# Fitting a nanobody to a peroxiredoxin

A protein surface that mixes greasy and acidic side chains poses a double problem. A binder must cover the nonpolar patches closely, yet avoid shutting carboxylates away from water without offering them a hydrogen bond or an opposite charge. The site considered here, on a thioredoxin-dependent peroxiredoxin from Verrucomicrobiota, was such a surface, built from helices and loops. All structures and all effects of sequence changes were computed by prediction, not measured.

Target sequence: MPTKVKSLALLSVLVFGAMTSSKAVPNDPRNVNPVEVGSTLPVVNLTNESGKPVSLREALGGGKAVIIFYRGSWCPYCTKHLSAVGQHEDKILNQGYKIIALSPDKPAVIEDYAKEADLNYELYSDSEMAAATAFGLTFKLDEATLAKLDSYDIDIEAASGKKHHLLPVPAVFISDEEGRITFRYYNPDYKKRLSPEELLGAIE

Starting nanobody sequence: QVQLVESGGGLVQPGRSLRLSCAASGYTVRVNMSAWYRQAPGKQRELVASILISSLIKYADSVKGRFTISRDNGKNTVYLQMNSLKPEDTAVYYCNVGGGEYWGQGTQVTVSS

Numbering runs sequentially along each chain and follows no antibody scheme. At the start, the nanobody's V31 in CDR1 and I53 in CDR2 lay against the target helix carrying Y113 and E116. Nanobody S54 and R71 made polar contacts with E116, S55 bonded to target D112, and framework Y37 to target D153. Each round changed the nanobody and compared it with the baseline, the best design up to that point.

## Round 1: L56F

L56F in CDR2 ranked far worse. The leucine had nestled against target V109, A158 and A159, whereas phenylalanine yielded no reliable model of the complex. This patch of small nonpolar side chains probably could not accommodate a rigid ring.

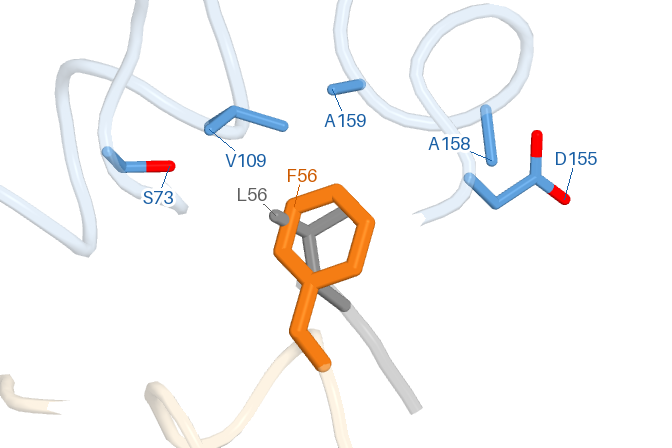
L56F near target V109, A158 and A159, with the old side chain gray, the new one orange and target residues blue. In every panel, a dashed line is a polar contact in that particular model; the discussion ignores those that don't recur across predictions.

## Round 2: V31A/N32Q/I53V

Predicted affinity decreased with V31A/N32Q/I53V. A31 kept valine's partners, and Q32 newly reached target T79, but V53 no longer touched target V109. Nanobody S54 also traded its hydrogen bonds with E116 for bonding to D112. Trimming two nonpolar side chains may have loosened the fit, though no single change could be blamed.

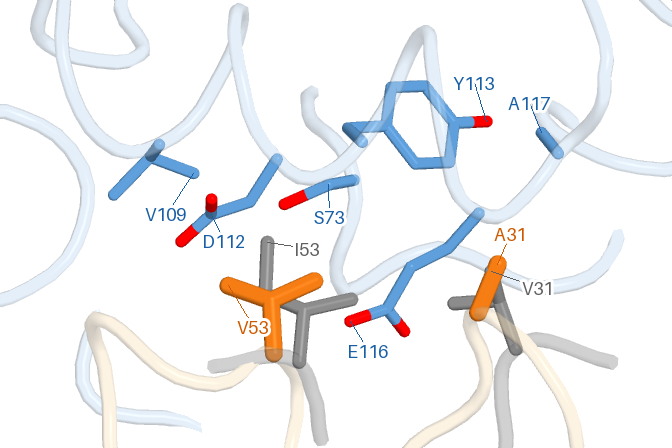
V31A and I53V beside target V109, D112, Y113, E116 and A117.

## Round 3: L52V

L52V in CDR2 left the ranking about the same. The shorter side chain gave up target S73 but stayed on W74, while new contacts appeared elsewhere, including a salt bridge from nanobody K58 to target D153. Losses and gains may have balanced, so the baseline kept leucine.

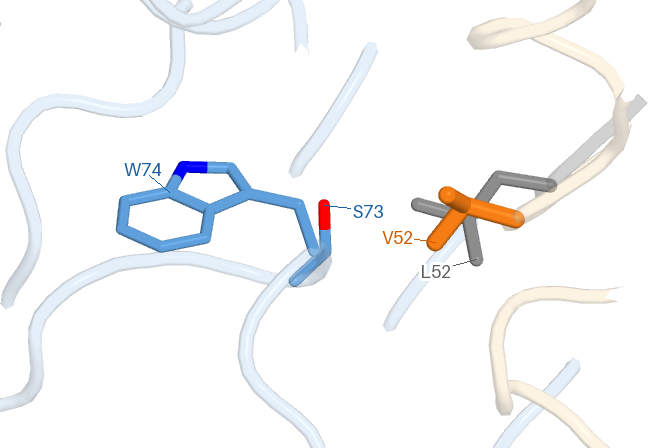
L52V beside target S73 and W74.

## Round 4: I53F

I53F ranked better and became the baseline. Phenylalanine retained isoleucine's contacts with target V109, D112, Y113 and E116 and extended to S73. Nanobody S54 lost its bonds to E116, but R30 settled against that residue and K58 paired with target D150. The broader coverage plausibly outweighed the lost bonds.

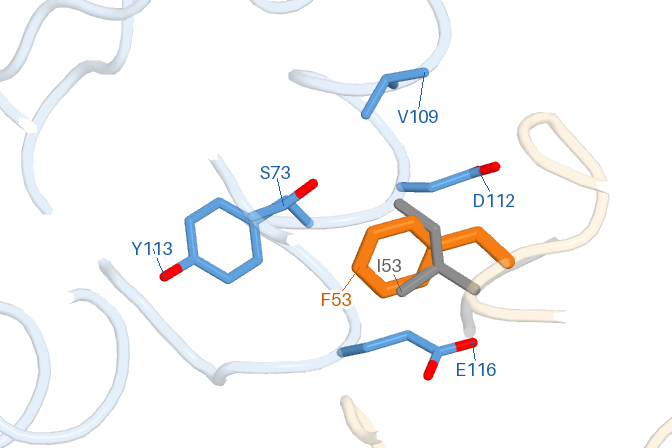
I53F among target S73, V109, D112, Y113 and E116.

## Round 5: L52F/F53W

With L52F/F53W, predicted affinity fell sharply, and the nanobody could not be placed with confidence. L52 had rested on target S73 and W74, and F53 also bordered S73. Enlarging both neighbours may have overcrowded this corner.

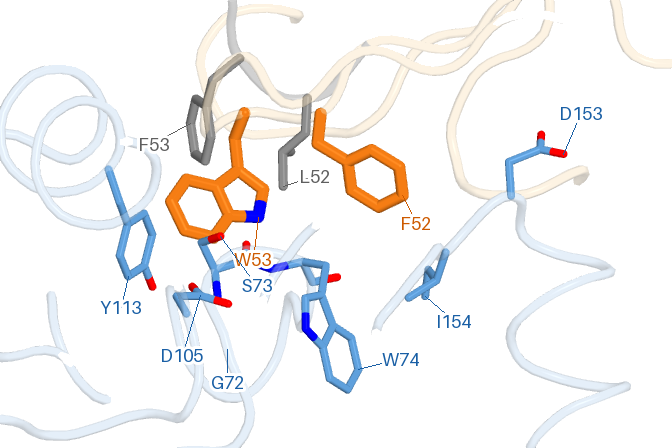
L52F and F53W overlaid on the earlier design's pose, near target S73, W74 and Y113.

## Round 6: V31Y/F53M

V31Y/F53M ranked far below the baseline, leaving no dependable pose. V31 had fitted against target Y113, E116 and A117, with its backbone bonded to E116, and F53 had covered the adjoining helix surface. Tyrosine may have been too large, or flexible methionine a poor substitute for the ring; the round could not separate these explanations.

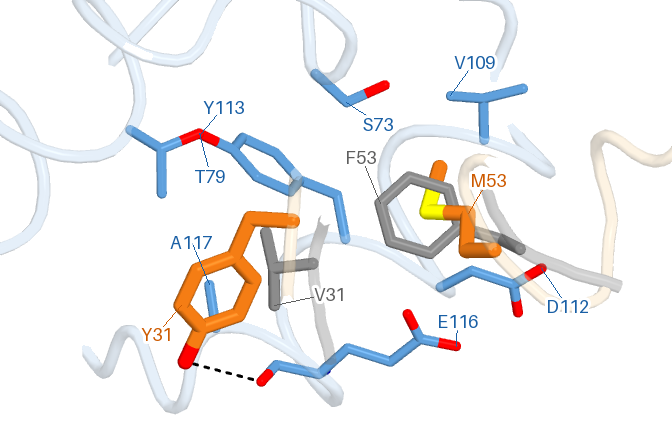
V31Y and F53M beside target V109, D112, Y113, E116 and A117.

## Round 7: S54K

Predicted affinity was essentially unchanged by S54K in CDR2, which was not adopted. Serine had hydrogen-bonded to target D112, while lysine only grazed it, and nanobody R30 slipped off E116. Placing a positive charge near an acid did not in itself produce a salt bridge.

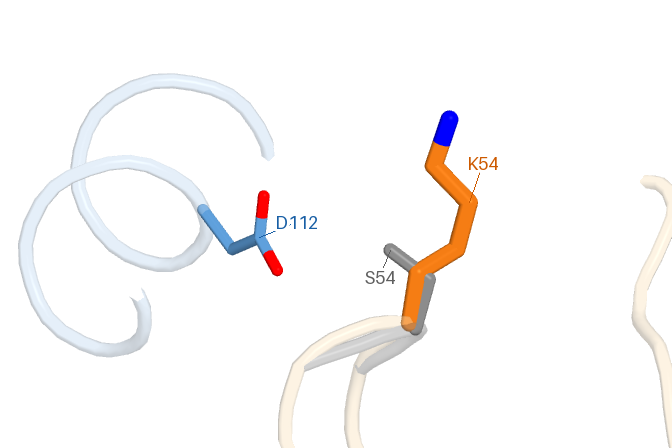
S54K next to target D112.

## Round 8: M33P

M33P in CDR1 ranked much worse and gave no trustworthy complex. Methionine had only brushed target Y152, D153 and I154, so lost contacts hardly explained the result. Proline lacks an amide hydrogen and restricts the backbone, and it may have distorted the nanobody itself.

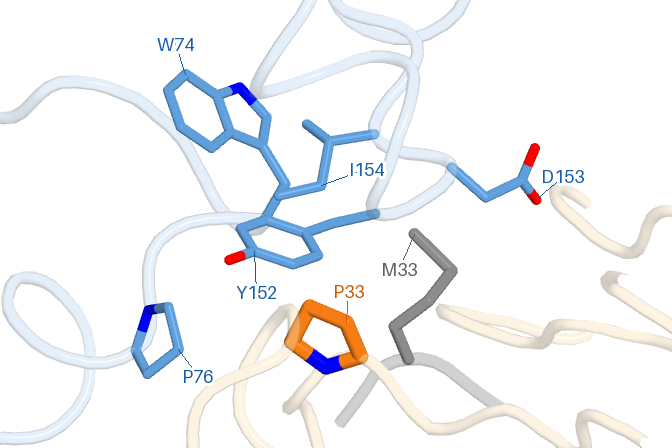
M33P near target Y152, D153 and I154.

## Round 9: L52I/F53V/G99Y

Predicted affinity increased with L52I/F53V/G99Y, and all three changes were carried forward. I52 kept target S73 and W74, while V53 withdrew from S73 and V109, and nanobody S54 regained its bonds to E116. In CDR3, G99 had scarcely reached target Y152. The new tyrosine lay against P76, Y152 and I154 and hydrogen-bonded to the backbone of W74.

Tyrosine suits such a spot because its ring covers nonpolar surface while its hydroxyl can satisfy a backbone group. It was a plausible contributor, but was not tested alone.

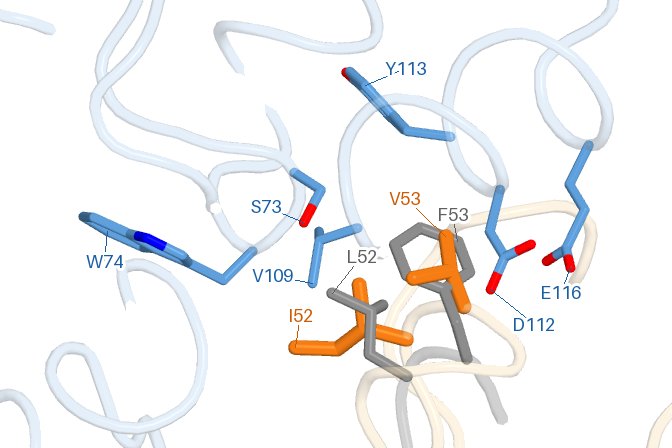
L52I and F53V beside target S73, W74, D112, Y113 and E116.

## Round 10: S54K/G100K

The pair S54K/G100K ranked better and formed the next baseline. K54 gave up serine's bonds to target E116 and made only glancing contact with the helix. In CDR3, where G100 had lacked a steady partner, K100 formed a salt bridge with target D153 and a hydrogen bond to the backbone of S151. Since S54K alone had been neutral, K100 was the likelier source of the gain, although that test used an earlier baseline.

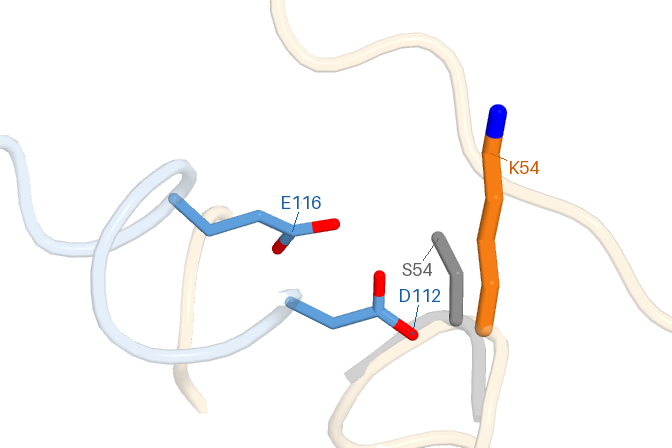
S54K near target D112 and E116.

## Round 11: V31T/K54Y/K100R

V31T/K54Y/K100R lowered predicted affinity. Y54 stayed as peripheral as lysine, and R100 reproduced the bonds to target S151 and D153. T31 lost valine's contact with target T79. Exchanging a methyl for a hydroxyl at a closely packed position may have been costly, but the three effects were not separated.

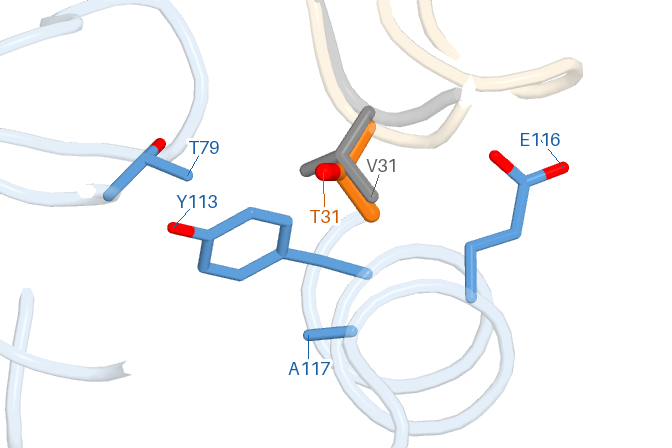
V31T among target T79, Y113, E116 and A117.

## Round 12: V53P/Y99G

V53P/Y99G ranked far worse, and no convincing binding pose emerged. Glycine removed the side chain that had spanned target P76, Y152 and I154. Proline constrained CDR2 just where valine had met target D112, Y113 and E116. Either change could have undone the interface.

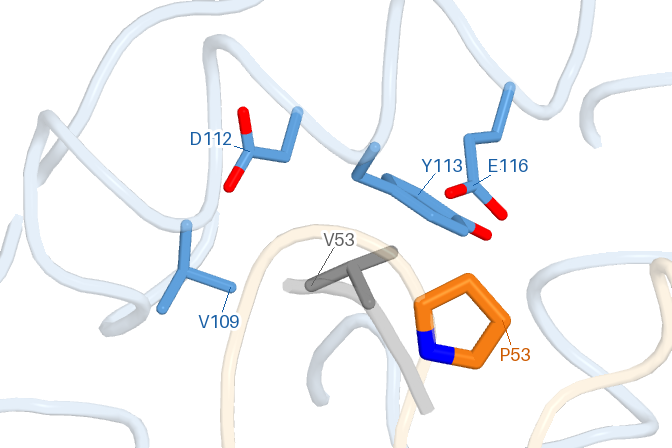
V53P overlaid on the earlier design's pose, beside target V109, D112, Y113 and E116.

## Round 13: V53F

V53F ranked worse than the baseline. The ring reached target S73 and V109, as in round 4, but nanobody I52 lost S73 and K58 lost its salt bridge to D153. Phenylalanine had beaten isoleucine earlier, yet lost to valine here. Its value apparently depended on the rest of the interface, which now included I52, K54, Y99 and K100.

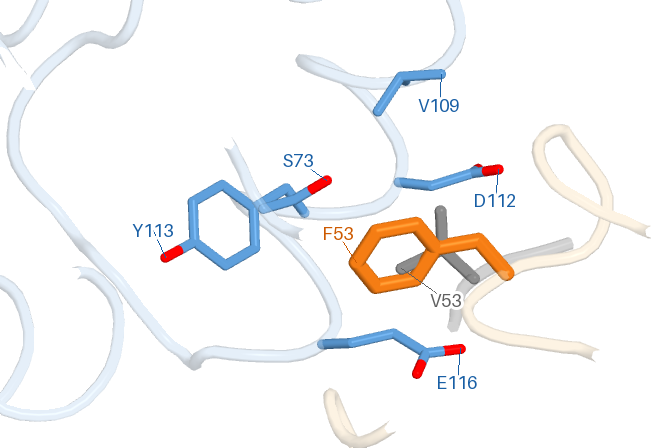
V53F among target S73, V109, D112, Y113 and E116.

## Round 14: K54R

K54R made no appreciable difference to the ranking, and lysine stayed. Unlike lysine, arginine lay against target D112 and formed a salt bridge with it, but it also approached the positive target K115. Repulsion may have offset the attraction.

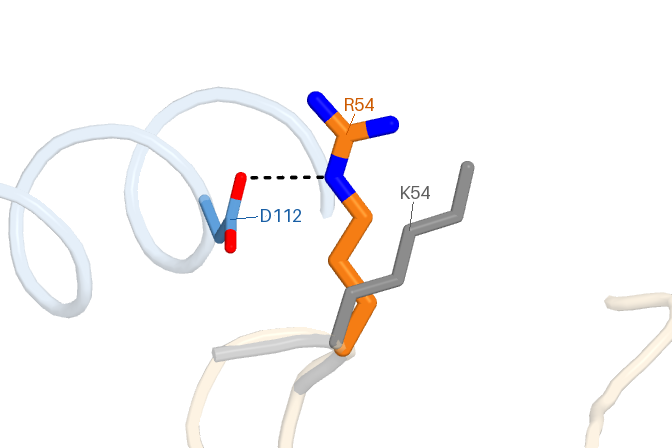
K54R next to target D112.

## Round 15: R30Q

Predicted affinity held about level with R30Q in CDR1, and the baseline was retained. Glutamine preserved the hydrogen bond to the backbone of target E116 but not arginine's packing against that residue, and the bridge from nanobody K58 to D153 lapsed. A positive charge at position 30 appeared dispensable.

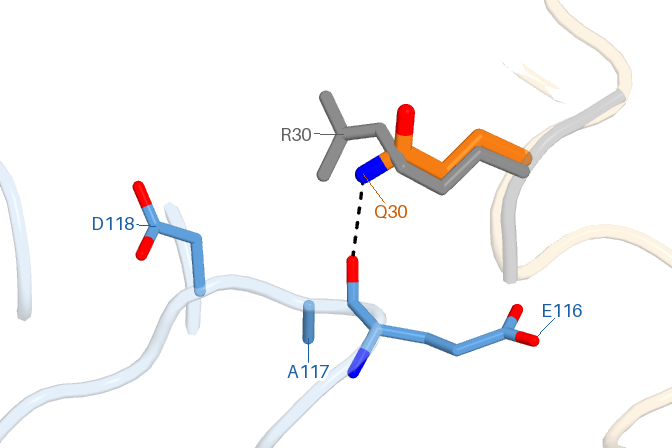
R30Q near target E116, A117 and D118.

## The resulting design

The best design was that of round 10, carrying L52I/I53V/S54K/G99Y/G100K. It ranked far better than the start, and its interface was predicted with confidence.

Final nanobody sequence: QVQLVESGGGLVQPGRSLRLSCAASGYTVRVNMSAWYRQAPGKQRELVASIIVKSLIKYADSVKGRFTISRDNGKNTVYLQMNSLKPEDTAVYYCNVGYKEYWGQGTQVTVSS

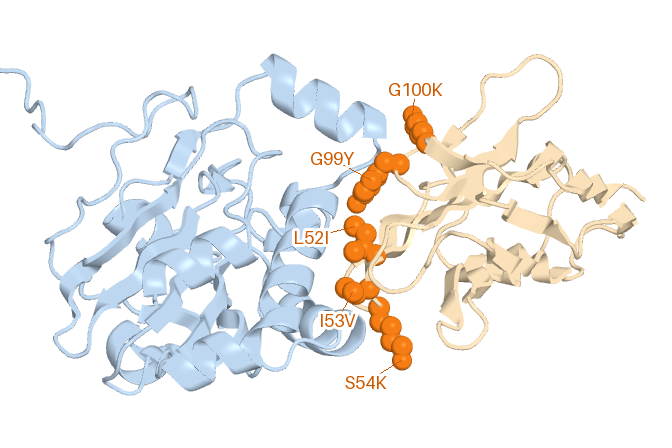
The final complex, with the target pale blue, the nanobody pale orange and side chains that differ from the start shown as orange spheres.

## What this target wants

The predictions favored compact nonpolar side chains at the centre of the interface: nanobody V31 and V53 on the helix around target Y113, I52 on S73 and W74, and L56 on V109, A158 and A159. The best design also placed a tyrosine at position 99, covering target P76, Y152 and I154 while bonding to the backbone of W74.

Around this core, the favored design supplied partners for the target's acids. Nanobody K58, K100 and Y37 met D153, S55 bonded to D112, and R71 paired with E116. Positions 30 and 54 were more permissive, and an added salt bridge at 54 brought no predicted benefit.

The predictions argued against phenylalanine at 56 and proline at 33. Combinations that put large rings at 31 or at both 52 and 53, or that paired proline at 53 with loss of Y99, also fared badly. Phenylalanine at 53 helped in one setting and hurt in another, so its size had to be judged together with its neighbours.